# Fitting a helical minibinder to CsoR

A phenylalanine stood out from one helix of the target, with a methionine and a leucine nearby and an aspartate one turn away. The target was CsoR, a copper-sensing transcriptional repressor from Burkholderiales, and the binder was a 70-residue miniprotein that met it with two helices.

Target sequence: MSDQPCTGSCSPAPQPSGVGHGGSRYRSEHQRDVVNRLKRIEGQVRALIEMVEAGRPCEDVAQQMSAARKAMDKAFFRMMACSVMESVAVADDETLREVERSTRILEKYA

Starting binder: NEEEIEEALKALEKLYKTLEKILKRERKELEENSSKLSEEERKKKEEKIEKAERKGIMFASFMLKKIFGV

Structure prediction before any mutation:
């Protein structure tokens, strides 16, 4: 994947994968979001390994592990939302936006 | 808190009702077009609808557990 010409302080935009396999374009956008969330979780797991190896108190490790669990729940929610959106992609755009809005509100509670 | 629970429940209800309307329409269209489809095509469409229903149920179950703090 080549770099996008984004110089200076422009907002980082997800790089479009550009792959529409007869499925929903919505799937590609959600895939990138989930990948980014999983990368953050990967870093959290690496930190947890280092904490355990260093002999940190069990309560400290558990607190950080709890944070990683919450992040994984958010990633799981995004995958389930993506799966639901793919299953109903035949609906009109207004209906799909209503579904997306509802899932965005629910994400606060995942 | 009670306000957050109500907001979440309203969003979940709206989502489920919207999904239900979409899938009911899909079932009606499948029924109306069944004579135009091969048995294989009809089965594939029916399986797609059933899968979407199961995903909706699993999604709702997951969110209810989160909303009520389990």
């Amino acid at each position: 994947m080549s770099d996008q010409p984004c110089t200076g302080s422009c907002s980082p935009a997800p790089q479009p994968s550009g792959v529409g396999h007869g499925g929903s374009r919505y799937r590609s956008e959600h895939q990138r979001d989930v990948v980014n969330r999983l990368k953050r979780i990967e870093g959290q797991v690496r930190a947890l390994i280092e904490m355990v190896e260093a002999g940190r108190p069990c309560e400290d490790v558990a607190q950080q592990m709890s944070a990683a669990r919450k992040a994984m729940d958010k990633a799981f929610f995004r995958m389930m939302a993506c799966s639901v959106m793919e299953s109903v992609a035949v609906a009109d755009d207004e209906t799909l936006r209503e579904v997306e809005r509802s899932t965005r509100i629910l994400e606060k509670y995942a | 808190n009670e306000e957050e629970i109500e907001e979440a429940l309203k969003a979940l209800e709206k989502l489920y009702k919207t999904l239900e309307k979409i899938l009911k329409r899909e079932r009606k269209e499948l029924e109306e077009n069944s004579s135009k489809l091969s048995e294989e095509e009809r089965k594939k469409k029916e399986e797609k609808i059933e899968k979407a229903e199961r995903k909706g149920i699993m999604f709702a179950s997951f969110m209810l557990k989160k909303i009520f703090g389990v």

All structures and outcomes here were computed predictions, not measurements.

That phenylalanine, the target's F77, lay against F59, F62 and M63 on the binder's second helix, while binder K66 paired with the aspartate, D73. The binder's first helix ran along the target from Y109, past L106 and V99, to a loop containing V88 and V90. Each trial edited the baseline, meaning the best design up to that point, and was compared with it.

## 1. M63→R

The first edit put arginine in place of binder M63, a second-helix residue nestled against the target's F77, L106 and Y109. The modelled interface deteriorated sharply, and the edit was dropped.

The binder could no longer be placed reliably, so there were no new contacts to read. A likely reason was that arginine brought a charge into a largely nonpolar patch, where it would have to shed water with little in return.

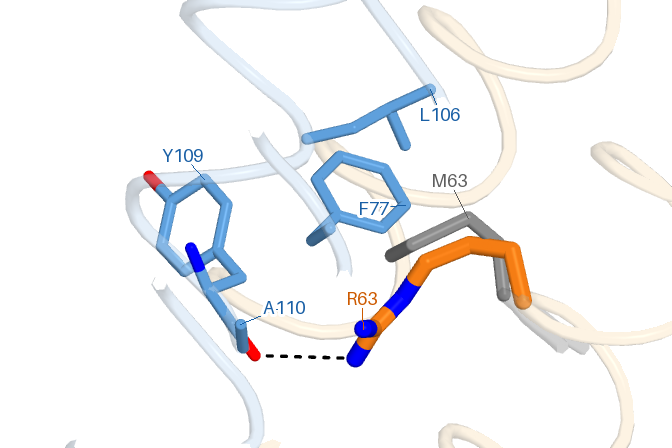
The M63→R edit beside target F77, L106, Y109 and A110, with the old side chain in gray, the new one in orange and target residues in blue. In every panel, a dashed line is a polar contact in that particular model; a bond that most other predictions lack is treated as absent in the text.

## 2. E26→L

Binder E26, on the first helix, touched V90 in the target's loop and was changed to leucine. The modelled interface was essentially unchanged, so the baseline stood.

Leucine leaned on target V88 instead, while binder L19 lost its own contact with V88. The greasier side chain seemed to redistribute contacts without adding much.

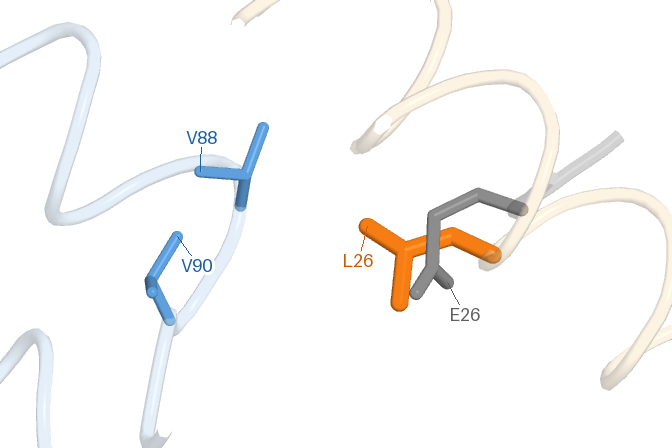
The E26→L edit with target V88 and V90.

## 3. M63→V

Binder M63, lying against target F77, L106 and Y109, was this time shortened to valine. The modelled interface held level, and methionine stayed.

Valine still reached F77 and L106 but not Y109. Elsewhere, binder A52 met target S87, and binder F59 met target T103. Read beside the arginine result, this suggested that nonpolar character mattered more here than exact length.

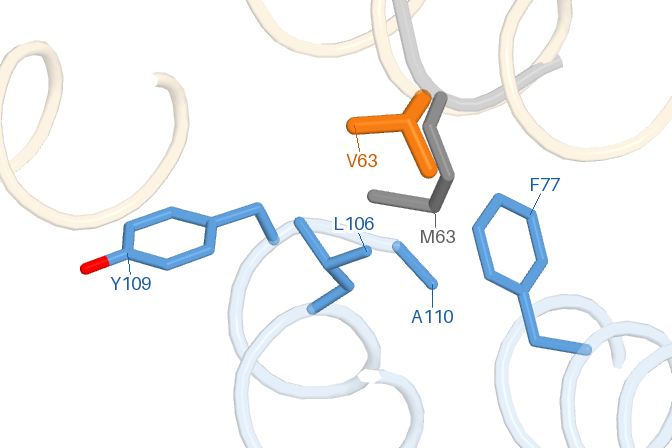
The M63→V edit with target F77, L106, Y109 and A110.

## 4. E7→P

Near the start of the first helix, binder E7 rested on target I105, formed a salt bridge with K108 and hydrogen-bonded to Y109. Replacing it with proline left the modelled interface about where it had been, and the edit was not kept.

Proline only grazed Y109. The lost polar interactions were apparently worth little, as is common at exposed edges where water competes for them. Proline also tends to be less disruptive near the beginning of a helix than in its middle.

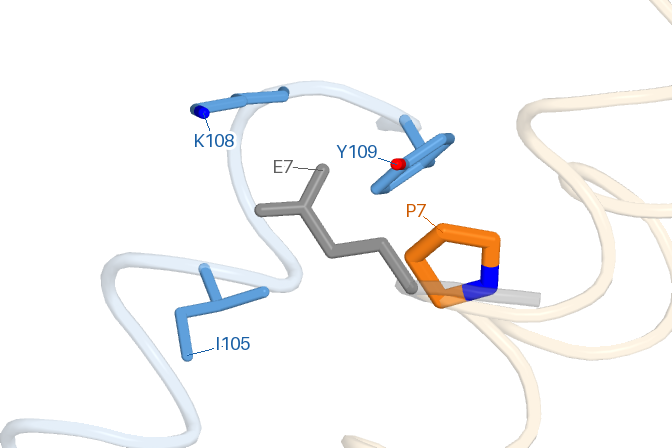
The E7→P edit with target I105, K108 and Y109.

## 5. T18→N

Binder T18, midway along the first helix, touched target V99 and was changed to asparagine. The modelled interface improved, and this design became the baseline.

Asparagine kept the V99 contact, reached target T95 and hydrogen-bonded to target E98. Meanwhile binder K14 lost its contact and salt bridge with E98. The amide's longer reach probably suited this partly polar stretch well enough to outweigh that loss.

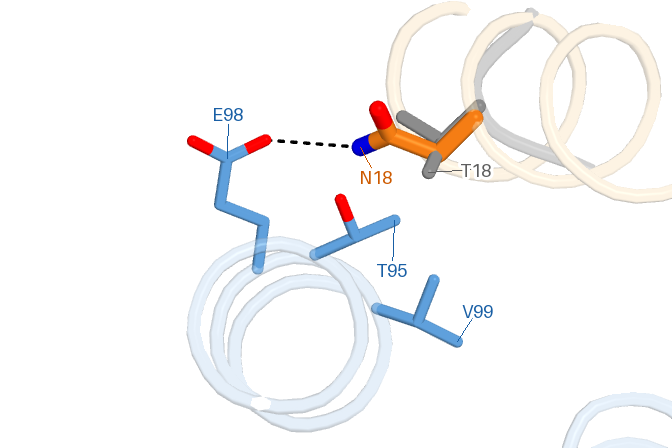
The T18→N edit with target T95, E98 and V99.

## 6. I22→H

One turn farther along, histidine replaced binder I22, which sat among target V88, A91 and T95. The modelled interface neither improved nor deteriorated appreciably, and isoleucine remained.

Histidine touched target V88, V90 and A91 and hydrogen-bonded to the backbone of S87. Other binder residues gave ground: N18 left target T95, E26 left V90, and K55 lost its hydrogen bond to S87. The gains and losses plausibly cancelled.

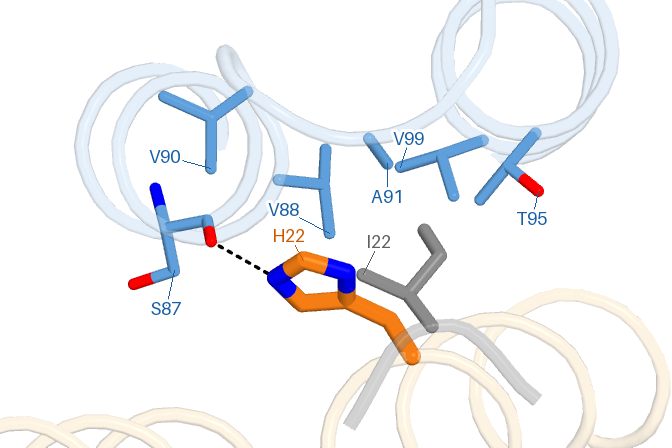
The I22→H edit with target S87, V88, V90, A91 and T95.

## 7. E7→D and K14→L

Two first-helix edits came together. Binder E7, which engaged target I105, K108 and Y109, became aspartate, and K14, now just brushing target S102, became leucine. The modelled interface deteriorated severely, and both were discarded.

The prediction gave no dependable arrangement of the complex, so contacts could not explain the result. The earlier tolerance of proline at position 7 cast some suspicion on K14→L, but aspartate has its own chemistry, and neither edit was tested alone.

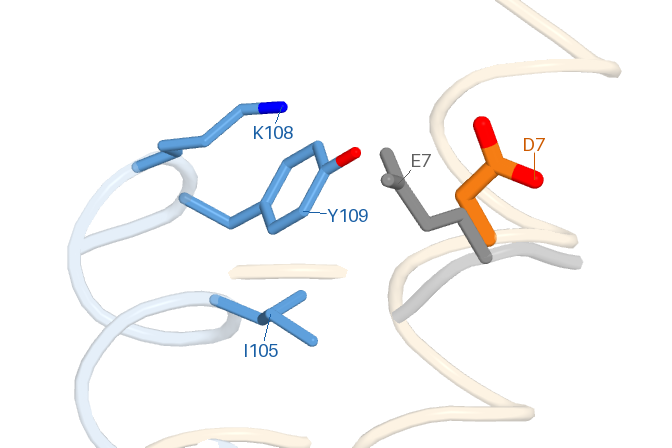
The E7→D edit with target I105, K108 and Y109.

## 8. F62→E

Binder F62, on the second helix, lay across target F76, F77 and M80. With glutamate in its place, the modelled interface improved, and the edit joined T18→N in the baseline.

Glutamate touched the same target residues and formed no salt bridge. Elsewhere, binder A52 gained target S87, binder F59 traded target V84 for T103, and the hydrogen bonds from binder N18 to E98 and binder K55 to S87 disappeared. These shifts did not clearly explain the gain. Perhaps the position was exposed enough for glutamate to lay its carbon atoms against the target while keeping its charge in water.

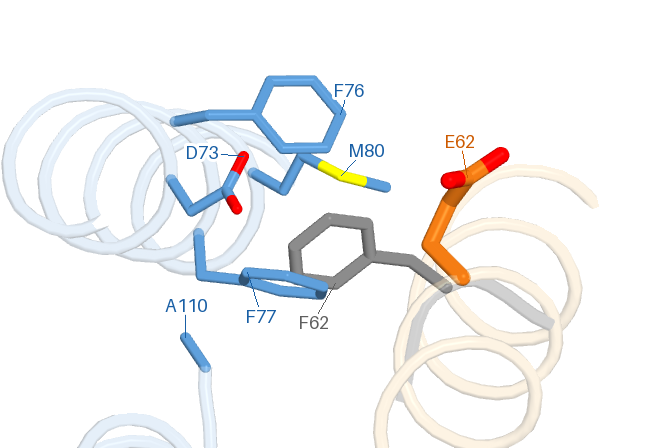
The F62→E edit with target D73, F76, F77 and M80.

## 9. K66→I

Near the end of the second helix, binder K66 formed a salt bridge with target D73 and touched F77 and A110. It was changed to isoleucine. A large deterioration of the modelled interface followed, and lysine was retained.

Isoleucine preserved the F77 and A110 contacts but could not pair with D73. Since no other contact changed, the missing salt bridge was the likeliest cause. Compared with the dispensable one at binder position 7, it suggested that salt bridges can differ greatly in value.

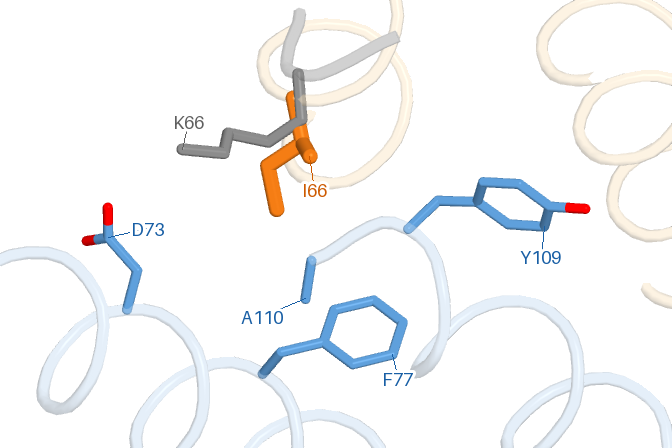
The K66→I edit with target D73, F77, Y109 and A110.

## 10. L15→F and F59→Y

This trial enlarged a residue on each binder helix. L15, touching target V99, S102 and T103, became phenylalanine. F59, surrounded by target F77, M80, A81, T103 and L106, became tyrosine. The modelled interface improved, and both edits were carried forward.

F15 kept V99 and T103 and reached target V84 in place of S102, while Y59 kept all its predecessor's neighbours. Along the first helix, binder I22 exchanged target A91 for L96, R25 formed a salt bridge with target D93, and E26 hydrogen-bonded to the backbone of target A89. Binder L19 lost V88 and V99. The larger side chains may have filled the space between the target's helices better, though the credit could not be divided between them.

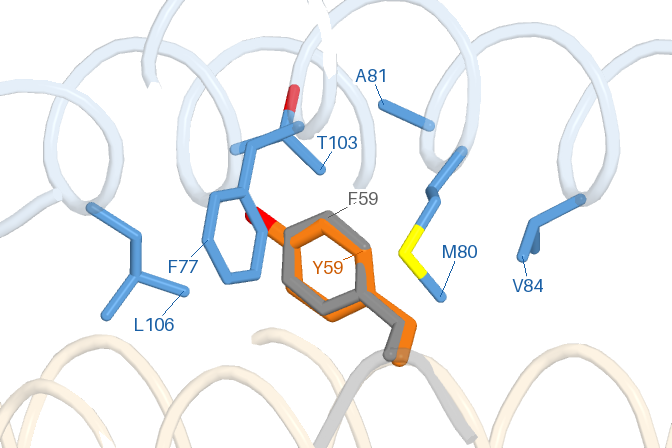
The F59→Y edit with target F77, M80, A81, V84, T103 and L106.

## 11. Y59→D and K66→R

Binder Y59, set among target F77, M80, A81, T103 and L106, became aspartate. Binder K66, paired with target D73 and touching F77 and A110, became arginine. The modelled interface deteriorated greatly, leaving the baseline as it was.

No trustworthy placement of the binder emerged. Y59→D was the more natural suspect, because it swapped a large ring for a small charged group in mostly nonpolar surroundings. Arginine at least preserved the positive charge at 66, but this trial could not clear it.

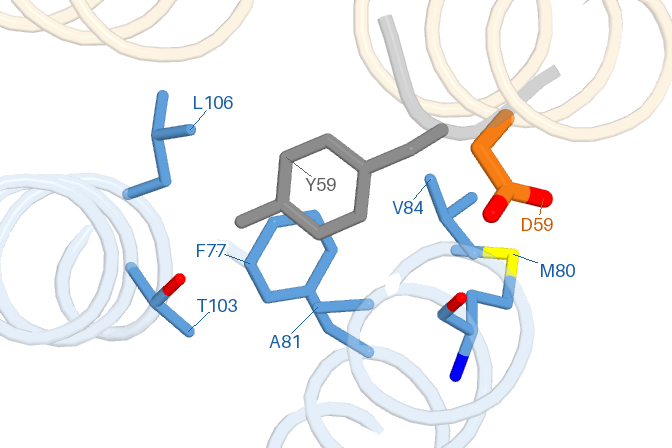
The Y59→D edit with target F77, M80, A81, V84, T103 and L106.

## 12. K36→S

Binder K36, at the far end of the first helix, had no lasting contact with the target and was changed to serine. This made no real difference to the modelled interface, and the edit was set aside.

Serine did not engage the target either, so the position was probably too remote to matter.

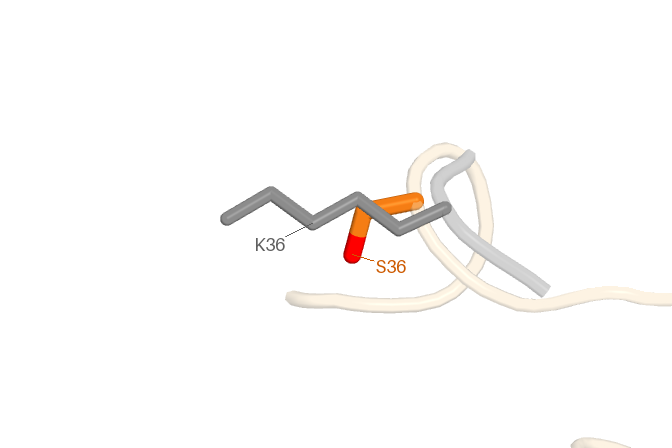
The K36→S edit, with no target residue near enough to be drawn.

## 13. R25→L and M63→K

Leucine replaced binder R25, the first-helix partner of target D93, and lysine replaced binder M63, which rested on target F77 and L106. The modelled interface deteriorated steeply, and neither edit was kept.

Leucine made no persistent target contact. Lysine still lay against F77 and L106 and hydrogen-bonded to the L106 backbone, while binder I22 and E26 picked up contacts in the target's loop. As with arginine, burying a positive charge at 63 probably cost more than such additions repaid, although the lost D93 salt bridge may have contributed.

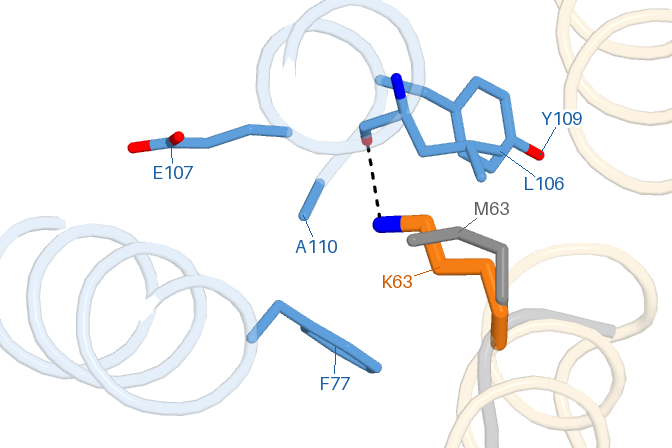
The M63→K edit with target F77, L106, E107, Y109 and A110.

## 14. K55→E and G56→N

On the second helix, binder K55 hydrogen-bonded to target S83 and lay against S83 and V84, while G56 only skimmed V84. They became glutamate and asparagine, respectively. The modelled interface stayed much the same, and so the baseline was retained.

Glutamate kept the S83 interactions and hydrogen-bonded to the V84 backbone, and asparagine hardly reached V84. Binder E7 regained target I105 and K108, and binder N18 regained E98. In exchange, binder F15 lost target V84, I22 lost L96, and R25 lost D93. Charge reversal at 55 may have been tolerated because serine can both donate and accept hydrogen bonds.

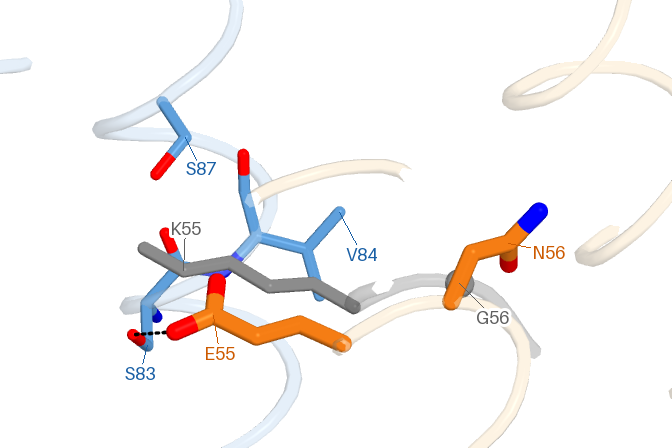
The K55→E and G56→N edits with target S83, V84 and S87.

## 15. A52→Y

Binder A52, a small second-helix residue touching target S87, was enlarged to tyrosine. The modelled interface deteriorated, and alanine stayed.

Tyrosine reached target V84, S87 and V88. However, binder F15 and L19 both lost V84, and binder E26 lost its hydrogen bond to the backbone of target A89. The ring seemed to win its contacts by crowding out the first helix.

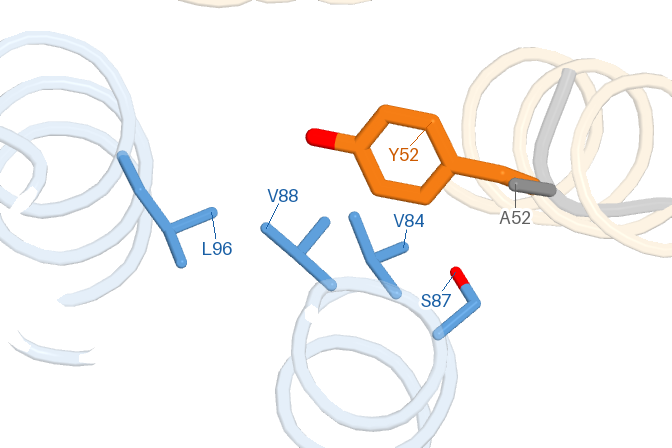
The A52→Y edit with target V84, S87, V88 and L96.

## 16. L64→I

Binder L64, on the second helix, made no consistent contact with the target and was changed to isoleucine. The modelled interface held steady, and the edit was not adopted.

Isoleucine likewise stayed off the target. Binder E7 recovered target I105 and K108, binder I67 met target Y109, and binder K55 lost target V84. These indirect shifts apparently amounted to little.

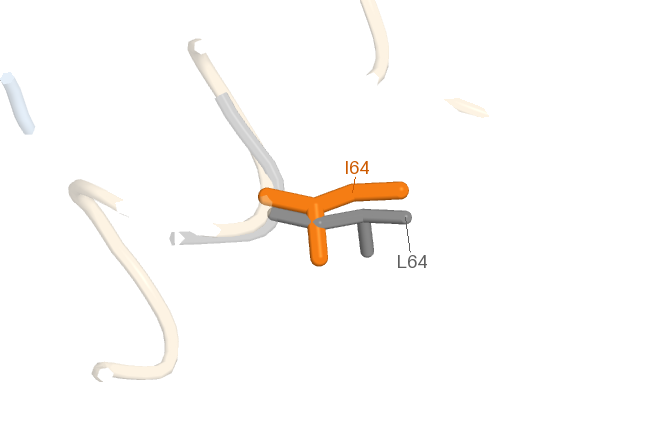
The L64→I edit, with no target residue close enough to appear.

## The resulting design

The best design came from trial 10 and carried L15→F, T18→N, F59→Y and F62→E. Its modelled interface was greatly improved over the start and was predicted with confidence.

Final binder: NEEEIEEALKALEKFYKNLEKILKRERKELEENSSKLSEEERKKKEEKIEKAERKGIMYASEMLKKIFGV

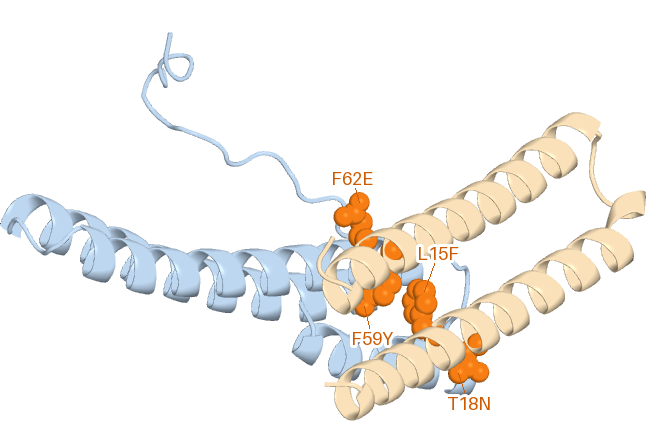
The whole final complex, with the target in pale blue, the binder in pale orange and side chains that differ from the start as orange spheres.

## What CsoR wanted from a binder

The predictions favored a nonpolar core over the target's F77, M80, V84, V99, T103 and L106. Aromatic rings at binder positions 15 and 59 served well as a pair, and position 63 accepted methionine or valine. Beside that core, they favored lysine at binder position 66, within reach of target D73.

Around the core, the predictions favored asparagine over threonine at binder position 18 and glutamate over phenylalanine at 62. Alanine did better than tyrosine at 52, probably by leaving room for the first helix. Positions 22, 26 and 55 tolerated the alternatives tried, without benefit.

The changes to avoid were charge at binder position 63 and probably 59, loss of the positive charge at 66, bulk at 52, and the combination of E7→D with K14→L. New contacts alone were a poor guide, because a side chain often gained them at its neighbours' expense.